Engineer: The site on Protein slyX, from Gammaproteobacteria, is a long helical surface where leucines and isoleucines lie among glutamines and charged side chains. How does a minibinder cover the greasy patches while satisfying the polar groups beside them?

The target sequence is: MTEDRLEKLETLLAHQDETLRQLNDALYKQQLQIQGLRDEIDALRHRVESAEQPAPDALPGHELPPHY

The starting binder, our first template, is: PSLIEILERALADTQALKRRAASLLRRIIRMINGDDDDDDDDDIDVDEVADRAERAVKGDPGLKDDIRALKTLLNLVKKNEEIIIKLMFIYFFQ

This is the structural model for those sequences.
């Protein structure tokens, strides 16, 4: 293997490492967005459920006793 | 876990979230249409469900903001899915 071919191989491997690093960063950002979207969809589900049952718990302080 | 395992989990989580948003939209449509029985349209196209919900909001303004918000969230989930799929292609073809 000539010195020129080894240098080209080393350059290609460096580009692959950078691509994988960029991929990992992009994936982390998408995972944060997924969690945010989950939270918003869950909040909407609760609002929809409340609209189906208008004021089922009208009194503040409605609670169940803890396990005994 | 390896990078490909994290990608596969992210895709599965996104697809589950998409199904969850679509199911919530179908639930809202049933409430507006006044159906007494279960709708057997289990294979509803996500895009059609969003369009039906938008049309339904004109007939029932009580859920208008929630339907529009959920349609926006569903579109964002679909975009997230597309990005994850692209990241998987980059991983396999690097």
């Amino acid at each position: 293997m000539t010195e020129d071919r080894l240098e080209k191989l080393e350059t290609l491997l460096a580009h692959q490492d950078e691509t994988l690093r960029q991929l990992n960063d992009a994936l982390y950002k998408q995972q944060l967005q997924i969690q945010g979207l989950r939270d918003e969809i869950d909040a909407l589900r609760h609002r929809v459920e409340s609209a189906e049952q208008p004021a089922p718990d009208a009194l503040p302080g409605h609670e169940l006793p803890p396990h005994y | 876990p390896s990078l490909i395992e994290i990608l596969e989990r992210a895709l599965a989580d996104t697809q589950a979230l998409k199904r969850r948003a679509a199911s919530l939209l179908r639930r809202i449509i049933r409430m507006i249409n006044g159906d007494d029985d279960d709708d057997d349209d289990d294979d509803i196209d996500v895009d059609e469900v969003a369009d039906r919900a938008e049309r339904a909001v004109k007939g029932d303004p009580g859920l208008k903001d929630d339907i529009r918000a959920l349609k926006t969230l569903l579109n964002l989930v679909k975009k997230n899915e597309e990005i994850i799929i692209k990241l998987m292609f980059i991983y396999f073809f690097q």

Analyst: These structures and outcomes come from a prediction model, and real binding may differ. The starting binder lays helices 1 and 3 along the target. Each mutant is compared with the template, meaning the best design so far.

Engineer: What does L3F+L63N+N80V do to the binder?

Analyst: Predicted binding is reduced, and the model cannot place the binder reliably. In the template, L3 meets target L23, N80 hydrogen bonds to target Q30, and L63 has no consistent contact. Valine's side chain cannot form those bonds, which may contribute.

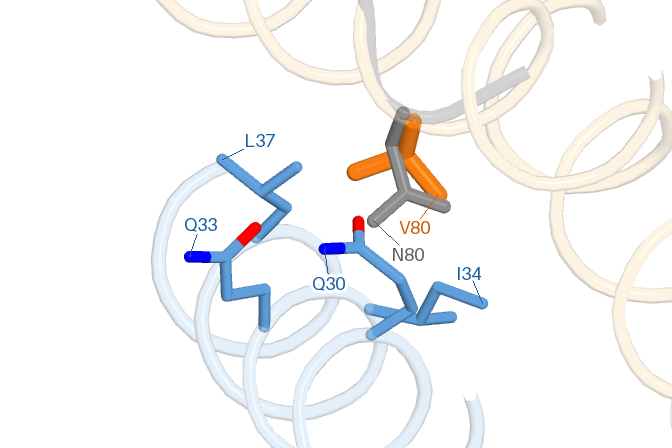
N80V near target Q30 and I34, designs superposed, with the old side chain gray, the new one orange and target residues blue. In every panel, a dashed line is a polar contact in that particular model; the text goes by what most predictions agree on, which may be fewer bonds.

Engineer: What about L3I+T14V+R27Q?

Analyst: It is a poorer predicted binder, with an uncertain placement. Glutamine gives up the charge that pairs R27 with target E49 and E52, while the other substitutions reshape side chains near target L23 and I34. Their effects cannot be separated.

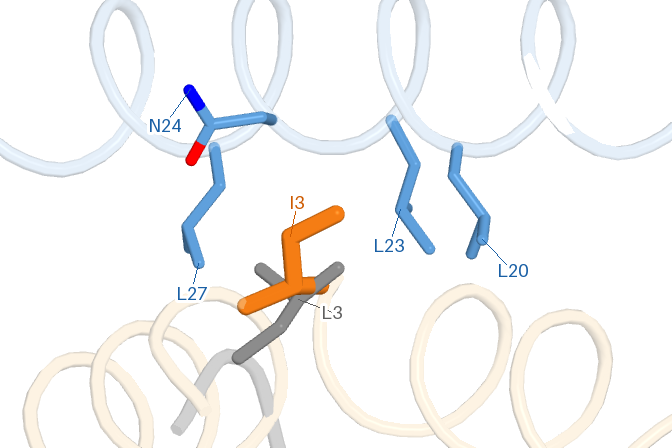
L3I near target L23 and L27, designs superposed.

Engineer: And N80Y+L87V?

Analyst: This mutant underperforms in silico and has no dependable pose. Tyrosine puts a large ring where a small amide bonds to target Q30. Valine may fall short of target L23, A26 and L27, which L87 covers.

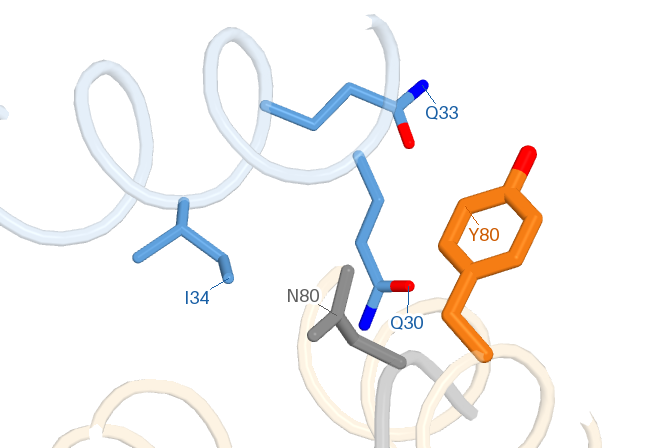
N80Y near target Q30, Q33 and I34.

Engineer: How does L17P+D66S+A69I fare?

Analyst: It is predicted to be damaging, leaving the complex poorly defined. L17 rests against target R38 and I41, and proline probably disrupts helix 1 there. Serine also forfeits the salt bridge from D66 to target R47, while A69I adds bulk beside target L44.

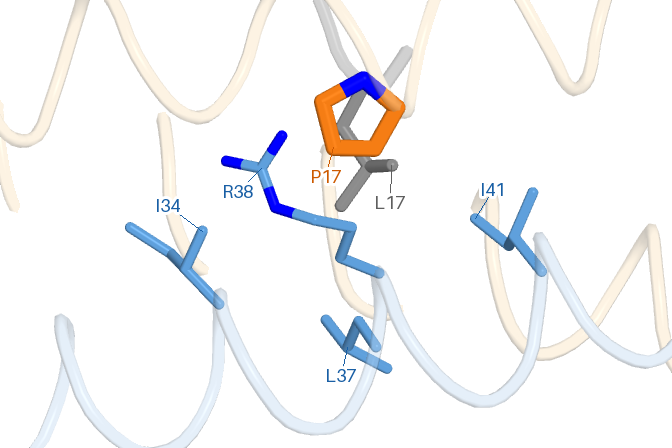
L17P near target R38 and I41, designs superposed.

Engineer: What happens with I83V+Y91I?

Analyst: Predicted binding is reduced, and no clear arrangement emerges. I83 lies against target Q30 and Y91 against target L23. Both replacements are smaller, so helix 3 may lose some reach.

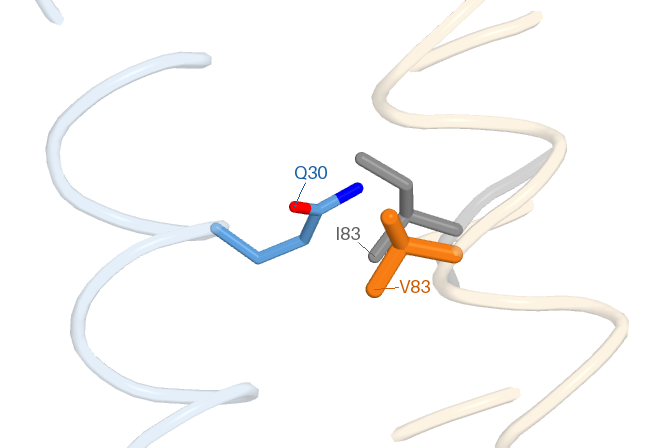
I83V near target Q30.

Engineer: And L3K+D66F+Q94F?

Analyst: The combination gives a poorer predicted binder that the model struggles to position. Lysine brings charge to a hydrophobic contact with target L23, and F66 cannot pair with target R47 as aspartate does. Q94 only grazes the target, so its role is unclear.

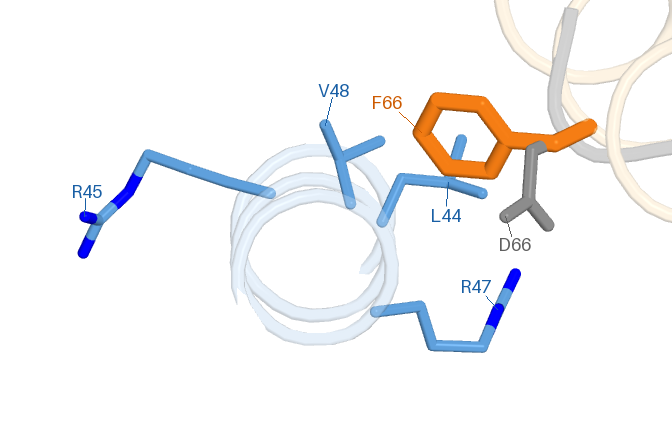
D66F near target L44 and R47, designs superposed.

Engineer: What does R20E+R27Q do?

Analyst: Predicted binding is improved, and this becomes the template. Binder R20 pairs with target D42 but sits near the like-charged R38. E20 instead pairs with target R45, though it lies near the like-charged D42. Q27 trades salt bridges for a hydrogen bond to target E52 and packing against V48 and E52. R27Q also appears in an earlier, poorer mutant, so the charge reversal is a plausible but unproven cause.

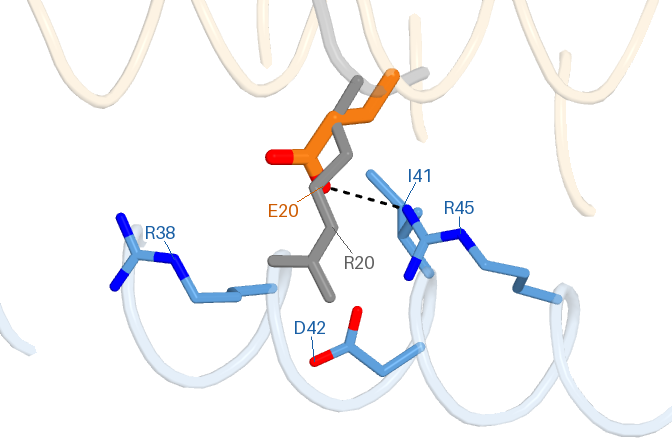
R20E among target R38, D42 and R45.

Engineer: How about E20K+Q94R?

Analyst: Predicted binding is sharply reduced, with no trustworthy pose. Lysine puts a positive charge where E20 pairs with target R45, suggesting repulsion. R94 adds another charge near target T19 and L20 and may share responsibility.

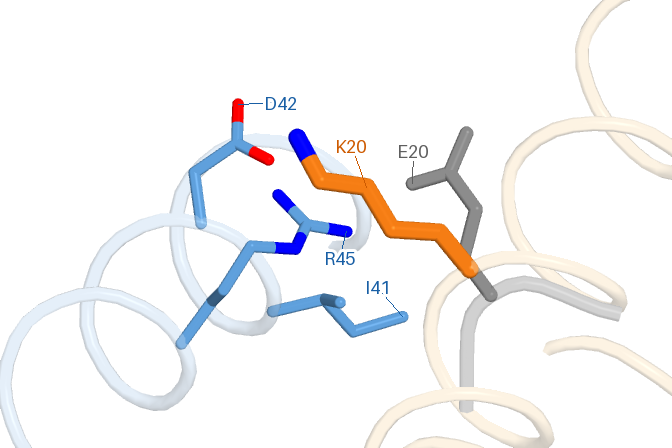
E20K near target D42 and R45, designs superposed.

Engineer: And I6N+L7V+Q94F?

Analyst: It underperforms badly in silico, and its placement is unresolved. Binder I6 and L7 both cover target L27. Making one polar while shortening the other may uncover that patch, and any effect of F94 is unknown.

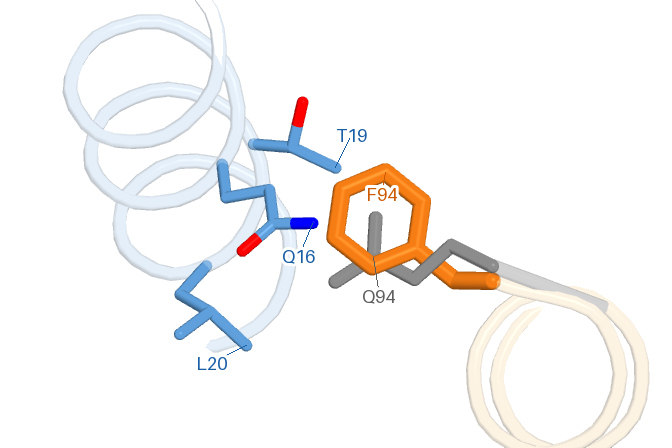
Q94F near target Q16, T19 and L20.

Engineer: What comes of L7F+Y91R?

Analyst: This is a much poorer predicted binder, again without a reliable pose. Phenylalanine may crowd target L27 where L7 fits, and arginine puts a charge where the Y91 ring meets target L23.

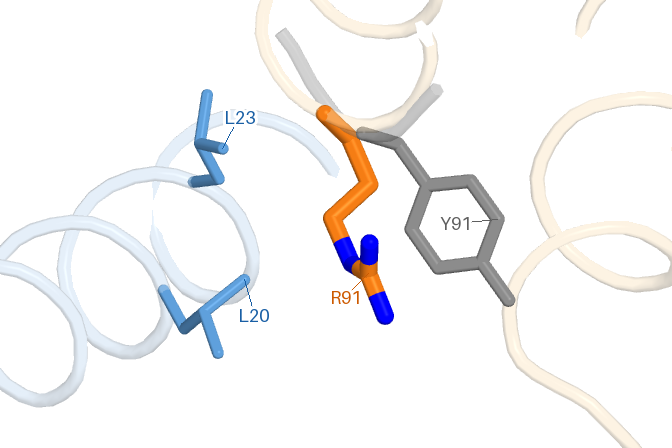
Y91R near target L20 and L23.

Engineer: What about L7A+Q27R+N80Q?

Analyst: It outperforms in silico and takes over as template. A7 only brushes target L27, which binder L3 now reaches. The restored R27 forms a salt bridge with target E52. The longer Q80 bonds to the backbone of target A26, whereas N80 bonds to Q30. Contacts shift elsewhere too, suggesting that the binder reseats as a whole.

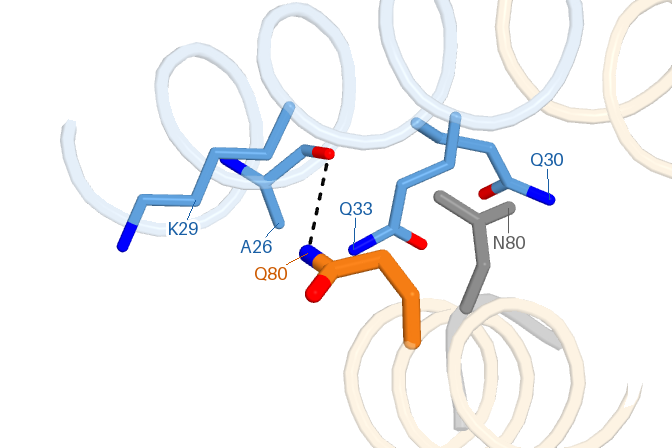
N80Q near target A26 and Q30, designs superposed.

Engineer: And G62E+D66I+I84T?

Analyst: These substitutions are predicted to be advantageous together and are carried forward. Binder D66 pairs with target R47 but lies near the like-charged E40. Now E62 supplies the salt bridge, which glycine cannot, while I66 nestles against target R47 and V48. That division of labor may explain why losing aspartate is acceptable here. T84 exchanges broad hydrophobic contact for a hydrogen bond to target Q30.

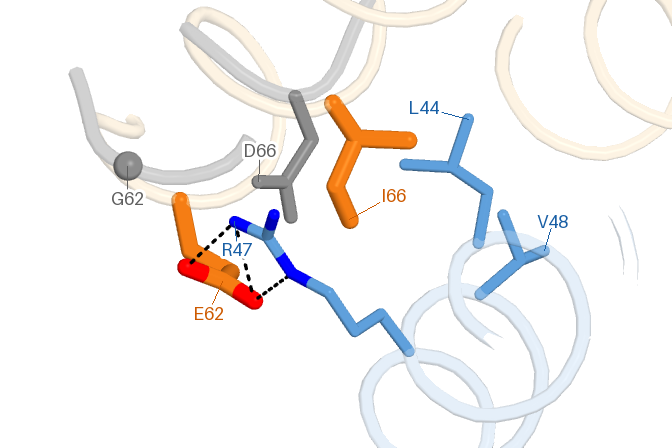
D66I and G62E near target L44, R47 and V48, designs superposed.

Engineer: How does A10N+M31L+L87I compare?

Analyst: It is a better predicted binder and becomes the template. Binder A10 hardly reaches target I34, but N10 rests against it and hydrogen bonds to target Q30 and the L27 backbone. L31 preserves methionine's contacts with target A51 and E52, and I87 keeps L23 and L27 while releasing A26. The new polar bonds are a likely contributor, though N10 is not tested alone.

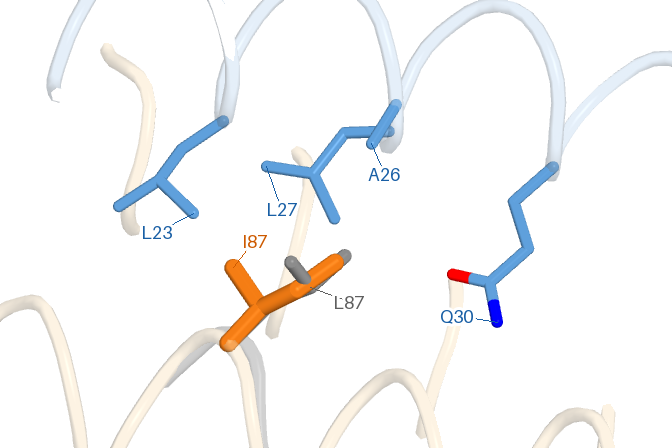
L87I near target L23, A26 and L27.

Engineer: What does P1M+A21V+Q80S do?

Analyst: Predicted binding is essentially unchanged, so the template stays. M1 makes no lasting contact, V21 gains packing against target I41, and S80 retains a hydrogen bond to target Q30. However, the backbone bond at position 80 disappears, as does the bond from N10 to Q30. Gains and losses may cancel.

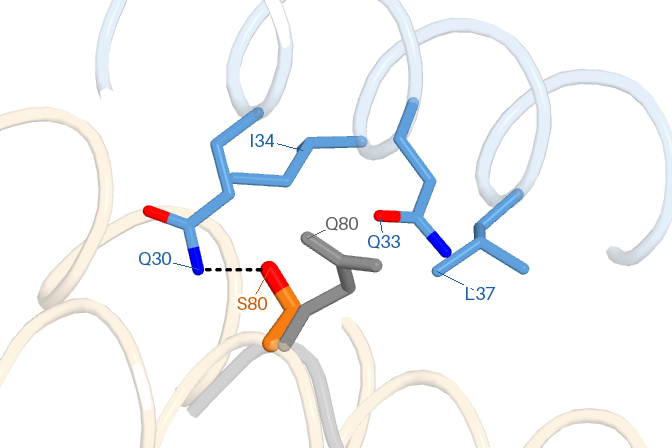
Q80S near target Q30 and Q33.

Engineer: And A7L+L31A?

Analyst: Predicted binding is reduced. L7 touches target L27 just as A7 does, whereas A31 loses target A51 and scarcely reaches E52. Thinner packing at that end may be responsible, and binder R27 regaining its salt bridge to target E49 does not rescue the mutant.

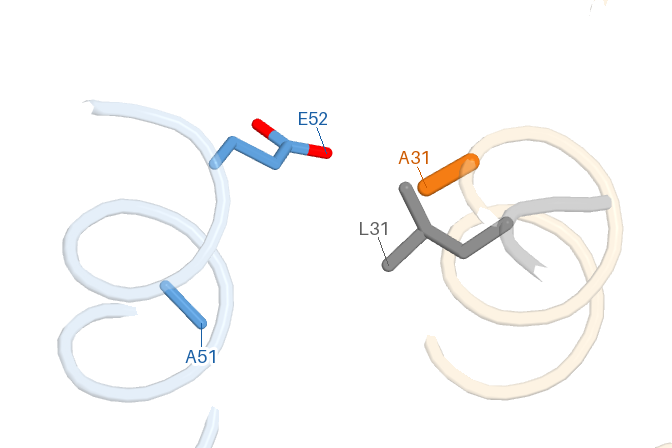
L31A near target A51 and E52.

Engineer: What about N10H+E20N+I66F?

Analyst: That set is predicted to be severely damaging, with no credible placement. Histidine may not reproduce the bonds from N10 to target L27 and Q30. N20 lacks the charge to pair with target R45, and F66 may fit poorly where isoleucine meets target R47 and V48.

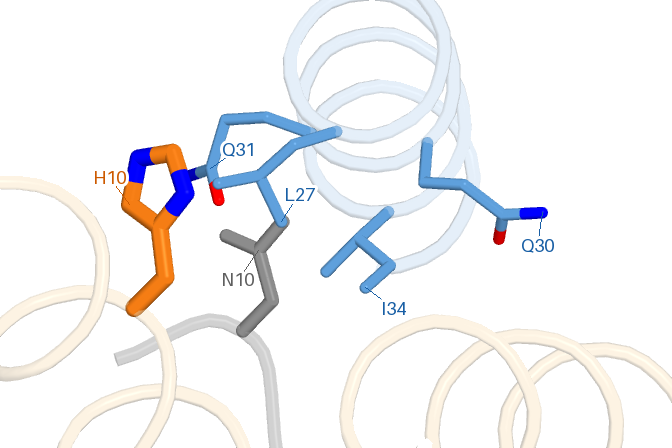
N10H near target L27, Q30 and I34.

Engineer: How does I66Y+I87V fare?

Analyst: It is a far poorer predicted binder. Y66 hydrogen bonds to target R47 and touches L44 but leaves V48, and binder D65 loses its salt bridge to R47. V87 still meets target L23 and L27, perhaps less snugly. These modest changes do not fully explain so large a drop.

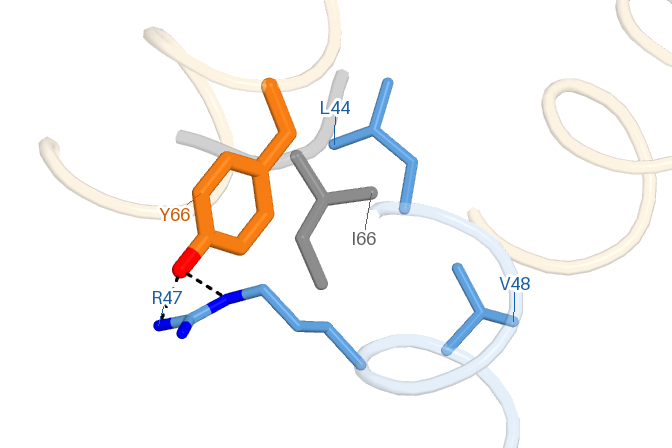
I66Y near target L44, R47 and V48.

Engineer: And L3I+T14L?

Analyst: Predicted binding is improved, and both substitutions are kept. I3 reaches target L20 instead of L23 while retaining N24 and L27. L14 meets target I34 as threonine does, but with a larger, wholly nonpolar side chain, and binder D13 joins that contact. L3I also occurs in an earlier, poorer mutant, so its value may depend on its neighbors.

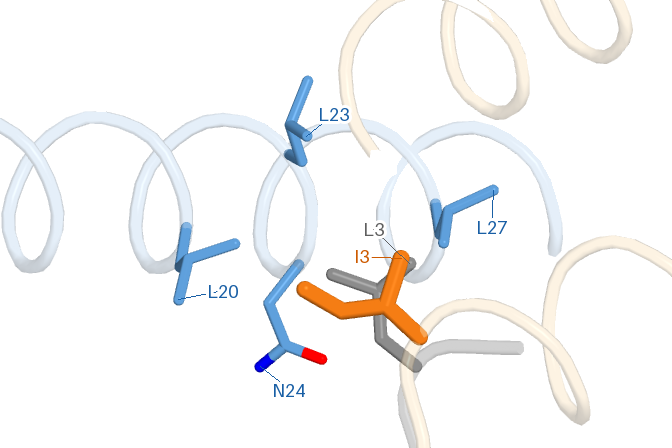
L3I near target L20, N24 and L27.

Engineer: Which design is best overall?

Analyst: This last mutant, a far better predicted binder than the start, with a confidently modelled interface. It carries L3I+L7A+A10N+T14L+R20E+M31L+G62E+D66I+N80Q+I84T+L87I.

Its sequence is: PSIIEIAERNLADLQALKREAASLLRRIIRLINGDDDDDDDDDIDVDEVADRAERAVKGDPELKDIIRALKTLLNLVKKQEEITIKIMFIYFFQ

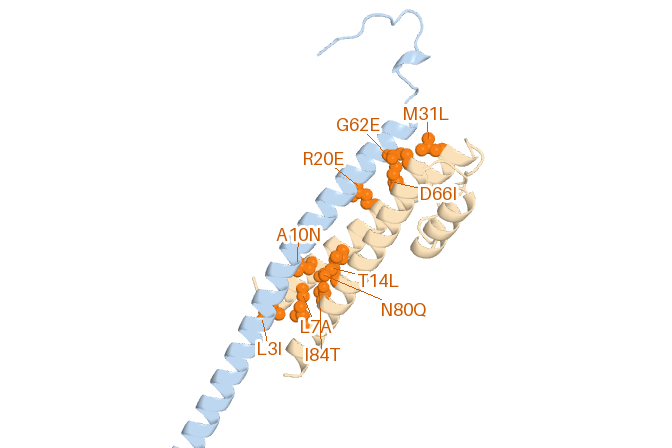
The final complex, with the target pale blue, the binder pale orange and side chains that differ from the start as orange spheres.

Engineer: What does this target want from a binder?

Analyst: The predictions favor aliphatic packing along its length. Binder I3, I6, A7 and I87 surround target L27, while L14, L17 and L76 cover the I34 and L37 region. Binder L24, I28, L31, I66, L70 and L73 continue along the target from I41 to A51.

They also favor matched polar partners: small or flexible hydrogen-bonding side chains at binder positions 10, 80 and 84 around target Q30, glutamate at 20 for target R45, acids at 62 and 65 for target R47, and arginine at 27 for target E52.

Since substitutions always come in groups, the cautions are inferences. The predictions argue against proline within helix 1, aromatic rings at 7, 66 or 80, lysine at 3 or 20, arginine at 91, and shrinking 31 to alanine or 87 to valine.